# Changing a minibinder against DNA polymerase III subunit chi

A phenylalanine on a loop, with tryptophans on the neighboring helices and prolines farther along the chain, marked this site on DNA polymerase III subunit chi from Candidatus Erwinia haradaeae. The binder was a helical minibinder of 92 residues. All structures here were modelled, and every effect on binding was a computed judgment of the modelled interface, never a measurement.

Target sequence: MTNVTFYLLPPENSSQETTIKDKLIYYLAHTNWCTGKRILISCPSEKEAVKIDQALWNQPTYSFVPHNLAQQGPSYGAPIEITWSNQVFTGPRNLLINLLPYLINSFSEFLEIIDFAPNEQPWKQLARNRYKKYQSLGYQIDIQKIRSEHI

Starting binder: MNLPEIAEELLKELKEVRDEARAGVEVKKLMKHVKRALRKVDRAQKEYEREVREGKGPLPEIKIALKAFQVYLETVLGYLEEKYEAQKKARQ

Computed backbone of the complex, before any changes:
Amino acid sequence: MTNVTFYLLPPENSSQETTIKDKLIYYLAHTNWCTGKRILISCPSEKEAVKIDQALWNQPTYSFVPHNLAQQGPSYGAPIEITWSNQVFTGPRNLLINLLPYLINSFSEFLEIIDFAPNEQPWKQLARNRYKKYQSLGYQIDIQKIRSEHI
Amino acid sequence: MNLPEIAEELLKELKEVRDEARAGVEVKKLMKHVKRALRKVDRAQKEYEREVREGKGPLPEIKIALKAFQVYLETVLGYLEEKYEAQKKARQ
């Protein structure tokens, strides 16, 4: 049974270098790696993928997570792999952290999915579309509302 | 040097390994560097466990970081060993 955790994001301050979503991504990568999961982080662009790759080397102190960019790393595959644009990744992987406005073709191969609902249109509606897709497949969905004052 | 400082130095060494790999440093040379770094991580992990037994209460975050360093370095070493064997076979 696939489990989906859907994070509802507060309105974002687009001028911030590190967003609430970014901090959450780093936290979730760390905590899920600590429980023994192999993770794919699927990004909408190379720029975002590189940002996350670089951030995971420095964020937070004493919380380094083993990671690499997919297709540019070795065949051994790190516990966390970061892709953009539906790149091939090394598998198998337990957890998908989806940062795309759509689902990657292989989404059904994951036992767990973490997804995000931005507060801004059109991305809010695209997230609703993904929610409806998960629901139609009978996935178990857990909703987590994120407040800006706690991040 | 205390455990937090040792962990910070090890992270710097991991970044050096990363940079060397990206710069195309010879596989065998990089393997030697990774193996040295792994021995340093092992010693730090043993020191952490000693401090726990002695009741010094070292930060749990350091234990997690040292494990992460070990996993990263072991992943890189596996890749390098595959690459080295492939290079050796290509010359035979």

In the starting model, the binder's L11 and L14 on helix 1 and A68, F69 and Y72 on helix 3 gathered around that phenylalanine, the target's F64. Helix 1 also lay against the target's W57, while helix 3 ran past the target's W33 to the loop carrying P74. Each candidate was made from the best design so far, called the incumbent, and compared with it.

## Candidate 1: Y79->L + E85->A + Q87->E

The predicted affinity conferred by Y79->L + E85->A + Q87->E trailed the incumbent's by a wide margin. The binder's Y79 had rested on the target's P74, while its E85 and Q87 made no lasting contact. The candidate could not be placed reliably on the target. Losing a favorable aromatic ring against proline was a possible cause, though the changes were not separated.

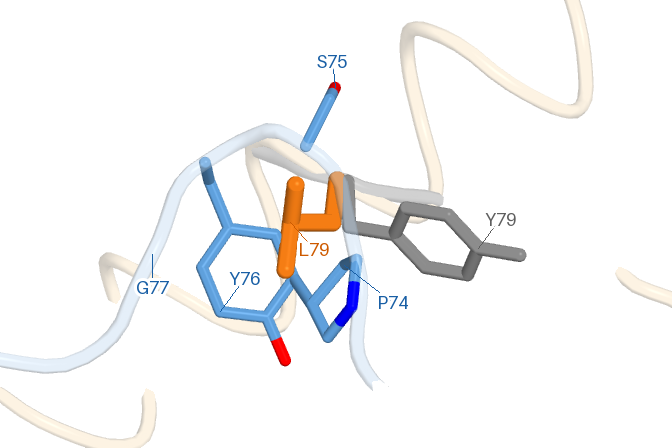
Y79->L, overlaid on the earlier pose near target P74, S75, Y76 and G77, with the old side chain gray, the new one orange and target residues blue. Throughout, dashed lines are the polar contacts of just the one model drawn; the description keeps to bonds found in a majority of the models.

## Candidate 2: K15->L + R18->Y + A68->L

Against the incumbent, K15->L + R18->Y + A68->L was predicted to bind far more weakly. On helix 1, K15 and R18 had lain against the target's W57, with K15 also hydrogen bonding to the target's N58. The binder's small A68 had fitted among target W33, F64 and P66. No dependable complex emerged, perhaps because leucine crowded that space or because helix 1 lost useful polar groups.

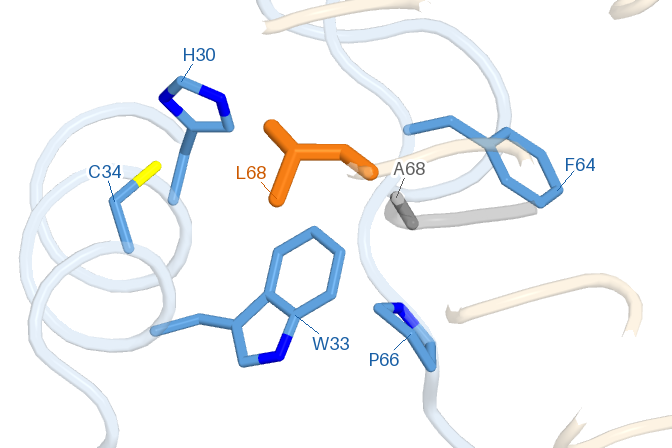
A68->L beside target H30, W33, C34, F64 and P66.

## Candidate 3: Y79->L

Introduced alone, Y79->L severely impaired predicted binding. The binder's tyrosine had covered the target's P74, and with leucine the binding mode became uncertain. In this background, the change was thus sufficient for a large loss without the other changes of candidate 1.

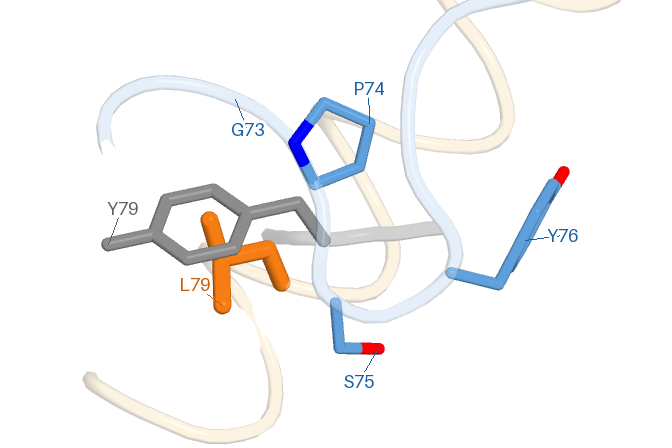
Y79->L near target G73, P74, S75 and Y76.

## Candidate 4: V71->P

According to the prediction, V71->P bound much worse than the incumbent. The binder's V71, within helix 3, had nestled against the target's P66 and P79. The variant found no convincing position. Proline lacks the amide hydrogen that a helix needs for backbone hydrogen bonding, so it probably distorted this binding surface.

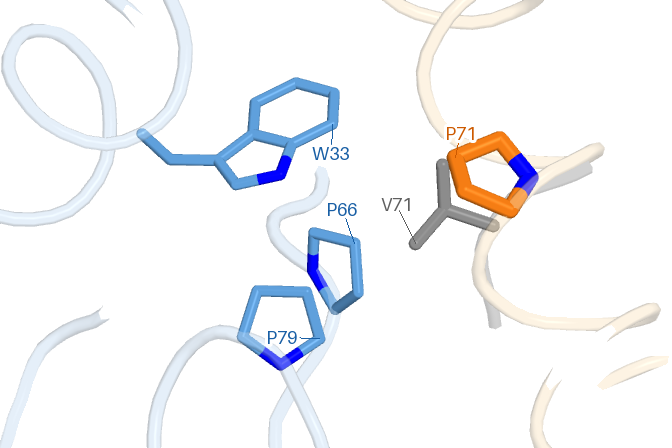
V71->P, overlaid on the earlier pose, with target W33, P66 and P79.

## Candidate 5: T75->V

The computed affinity conferred by T75->V far exceeded the incumbent's. The binder's T75, on helix 3, had only grazed target Y76, G77 and A78, whereas valine packed against target P74 and A78. Valine has nearly the shape of threonine, with a methyl replacing the hydroxyl. It probably suited this nonpolar patch because it filled the same space without burying a polar group.

Contacts shifted elsewhere too. The binder's E8 gained a hydrogen bond to the target's T61, which the binder's L11 now also touched. Binder L14 reached target W57, while binder A68 lost touch with target P66. This candidate became the incumbent, and V75 was carried forward.

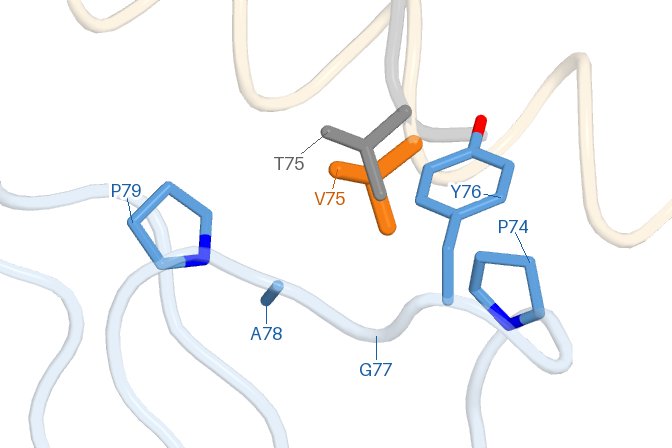
T75->V beside target P74, Y76, G77, A78 and P79.

## Candidate 6: Y79->L

Set against the new incumbent, Y79->L was expected to bind far more weakly. The binder's Y79 now lay across both G73 and P74 of the target, and the leucine variant yielded no trustworthy arrangement. Valine at binder position 75 was evidently not enough to accommodate this change.

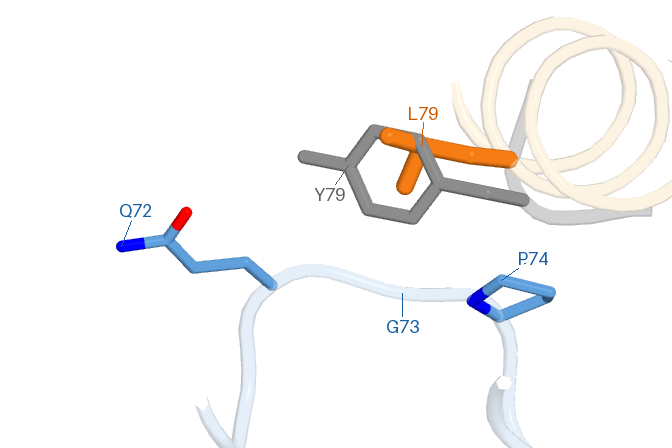
Y79->L with target Q72, G73 and P74.

## Candidate 7: Y79->I

In this binder, Y79->I sharply reduced modelled binding. Where the tyrosine had met target G73 and P74, isoleucine left the complex unresolved. Like leucine, it is hydrophobic but shorter than tyrosine and lacks a flat face, which may have mattered in this background.

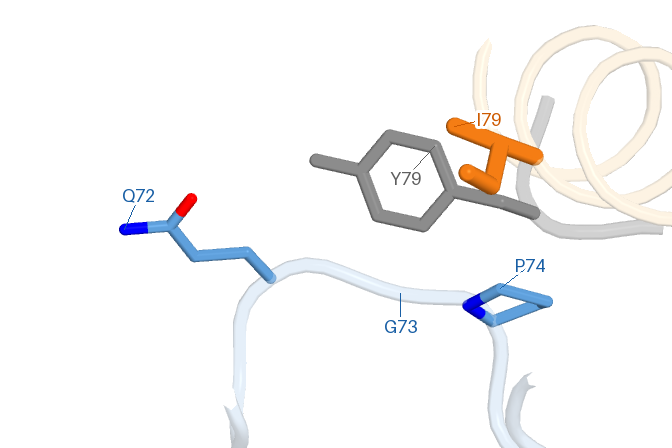
Y79->I with target Q72, G73 and P74.

## Candidate 8: V71->W

The prediction put V71->W far below the incumbent in binding. The binder's valine had sat against target P66 and P79, and no reliable fit was found with tryptophan. Aromatic rings often pair well with prolines, but this one was probably too large. Together with V71->P, the result suggested a need for a compact side chain on an intact helix.

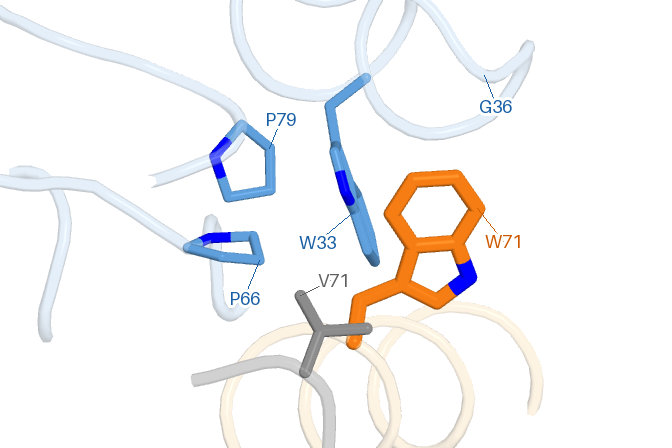
V71->W among target W33, G36, P66 and P79.

## Candidate 9: I64->T + A68->N + V75->T

The affinity predicted for I64->T + A68->N + V75->T fell far short of the incumbent's. The binder's I64 had brushed target H30, W33 and C34, its A68 had contacted target W33 and F64, and its V75 had met target P74 and A78. The candidate's placement was uncertain. Every change put a polar group against a largely nonpolar surface, and one undid the gain of candidate 5, but their shares of the loss were unknown.

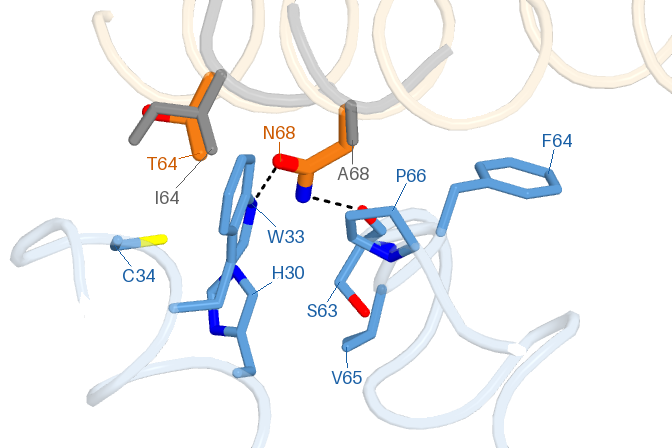
A68->N and I64->T near target H30, W33, C34, F64 and P66.

## Candidate 10: L11->A + K15->E + Y79->L

Compared with the incumbent, L11->A + K15->E + Y79->L was a much weaker predicted binder. The binder's L11 had spanned target W57, T61 and F64, its K15 had leaned on target W57, and its Y79 had covered target G73 and P74. No credible complex formed. Alanine removed hydrophobic bulk and glutamate reversed a charge, but Y79->L alone had already caused a large loss, so little could be learned about either.

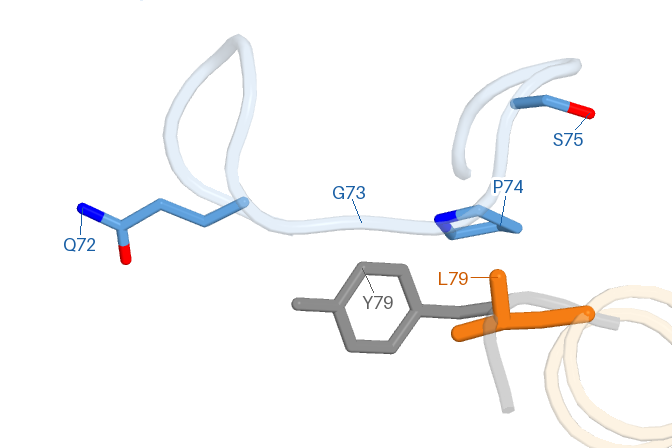
Y79->L near target Q72, G73, P74 and S75.

## Candidate 11: Y72->P

Placed in helix 3, Y72->P greatly impaired computed binding. The binder's Y72 had bridged target W57, F64 and P66 at the heart of the site, and the proline variant had no well-defined binding mode. Removing the ring and disturbing the helix probably both contributed.

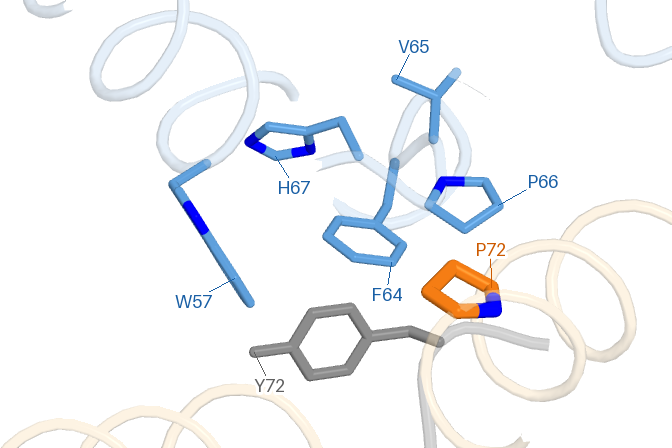
Y72->P, overlaid on the earlier pose, with target W57, F64, V65, P66 and H67.

## Candidate 12: K15->Y + E74->D + V75->P

By the prediction, K15->Y + E74->D + V75->P bound far worse than the incumbent. Binder K15 had touched target W57, binder E74 had made a hydrogen bond involving backbone with target Y76, and binder V75 had packed against target P74 and A78. The candidate could not be positioned with confidence. Aspartate favors helices less than glutamate does, and a proline beside it may have deformed helix 3, although no change was isolated.

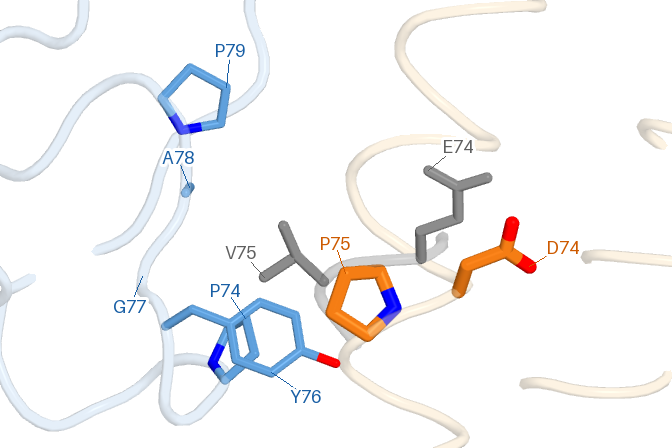
V75->P and E74->D beside target P74, Y76, G77, A78 and P79.

## Candidate 13: P4->E + A68->N + V75->A

The expected affinity conferred by P4->E + A68->N + V75->A lagged far behind the incumbent's. The binder's P4 had merely skimmed the target's Y62, and the variant's contacts could not be established. The other changes seemed likelier causes: asparagine at binder position 68 brought an amide toward target W33 and F64, while alanine at binder position 75 offered less surface to target P74 and A78.

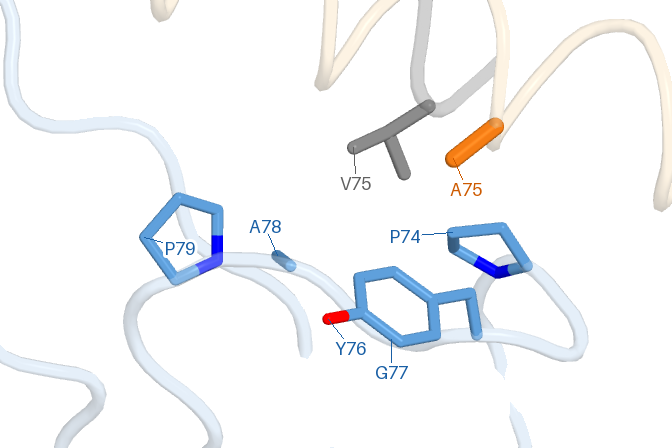
V75->A beside target P74, Y76, G77, A78 and P79.

## Candidate 14: L14->Q + K67->I + F69->K

Measured against nothing but the incumbent's prediction, L14->Q + K67->I + F69->K bound much more weakly. The binder's L14 had contacted target W57 and F64, its F69 had also met target F64, and its K67 had lain along target W33. No dependable arrangement remained. Polar and charged groups plausibly spoiled the hydrophobic enclosure of the target's F64, while the isoleucine's effect could not be separated.

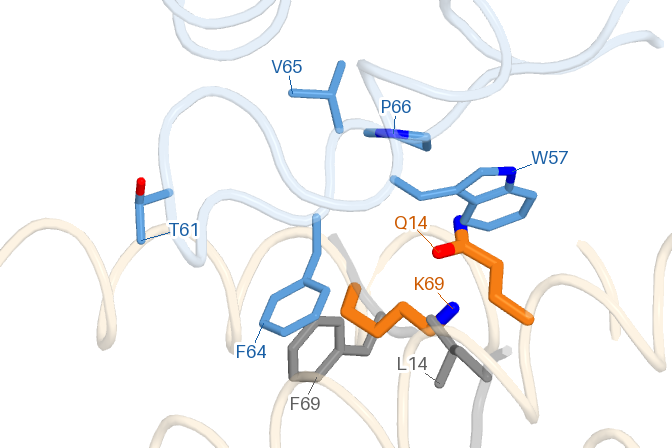
L14->Q and F69->K near target W57, T61, F64, V65 and P66.

## Candidate 15: A21->L + E47->R + Y79->L

Introduced together, A21->L + E47->R + Y79->L improved predicted binding. The binder's L79 packed against target G73 and P74, as the tyrosine had. Binder positions 21, on helix 1, and 47, on helix 2, made no persistent target contact before or after.

The contacts did not explain the gain. Since Y79->L alone had caused a large loss in the same incumbent, one or both companion changes evidently mattered, perhaps by altering how the binder's helices sat together. Tyrosine was therefore not indispensable. This candidate became the incumbent, with all three changes carried forward.

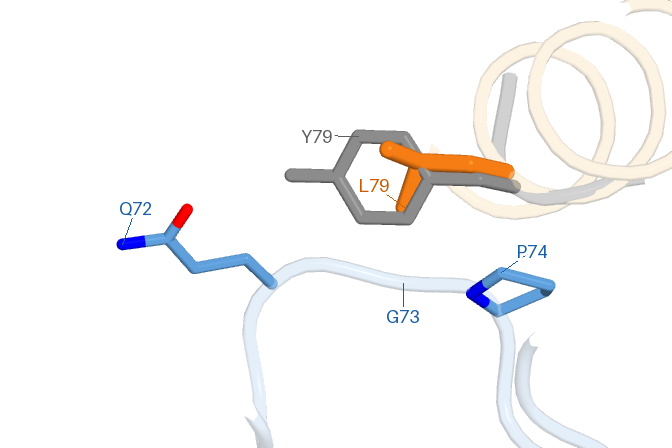
Y79->L with target Q72, G73 and P74.

## Candidate 16: R18->W + Y72->H + V75->W

According to the model, R18->W + Y72->H + V75->W bound far worse than the incumbent. Binder R18 had rested on target W57, binder Y72 on target W57, F64 and P66, and binder V75 on target P74 and A78. The resulting complex was too uncertain to interpret. The tryptophans may have crowded the interface, and histidine offered a smaller, more polar ring, but no single change could be blamed.

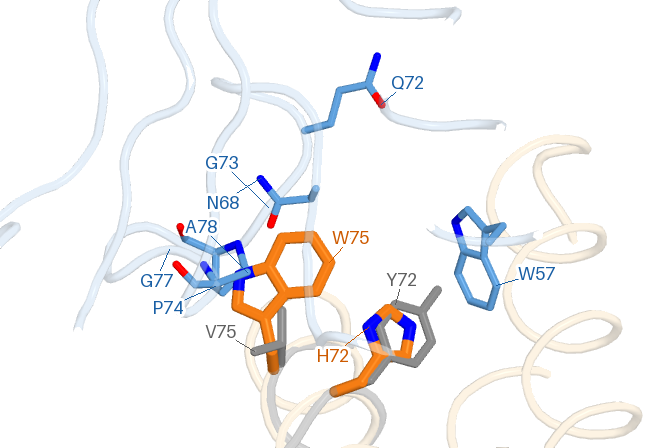
V75->W and Y72->H, overlaid on the earlier pose, with target W57, N68, Q72, G73, P74, G77 and A78.

## The best design

Candidate 15 was the best overall, differing from the start by A21->L + E47->R + T75->V + Y79->L. Its predicted binding was far better than the starting design's, and its interface was modelled with confidence.

Final binder: MNLPEIAEELLKELKEVRDELRAGVEVKKLMKHVKRALRKVDRAQKRYEREVREGKGPLPEIKIALKAFQVYLEVVLGLLEEKYEAQKKARQ

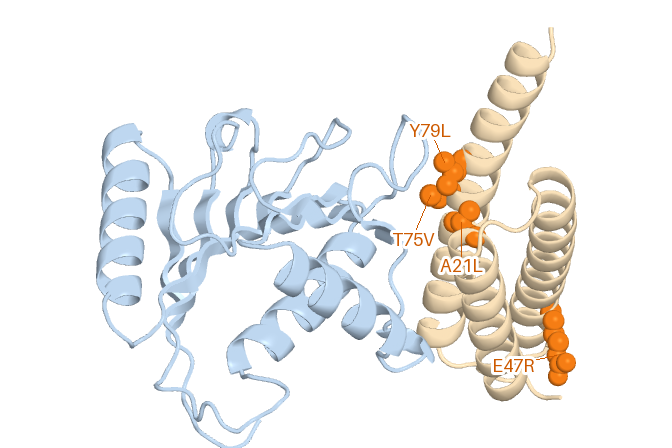
The whole final complex, with the target pale blue, the binder pale orange and side chains that differ from the start as orange spheres.

## What this target wanted from a binder

The predictions favored a hydrophobic center, with binder L11, L14, A68, F69 and Y72 surrounding the target's F64, and binder L14 and Y72 also meeting the target's W57. Along helix 3 they favored compact nonpolar side chains: A68 against target W33, V71 against target P66 and P79, and V75 against target P74 and A78. Valine at binder position 75 was the only gain traced to a single change. At binder position 79, facing target G73 and P74, tyrosine served, whereas leucine was favored only in the company of binder L21 and R47.

Around the rim, the preferred model kept the long chains of binder K15 and R18 on target W57, and binder K67 on target W33. It also held a salt bridge from binder R22 to target D53, and hydrogen bonds from binder E8 to target T61 and binder E82 to target S75, though these three binder residues were never varied.

The predictions disfavored proline in the binding stretch of helix 3 and tryptophan at binder position 71. With less certainty, because the changes came in groups, they also argued against polar side chains around the target's F64 and against enlarging binder positions 68 and 75.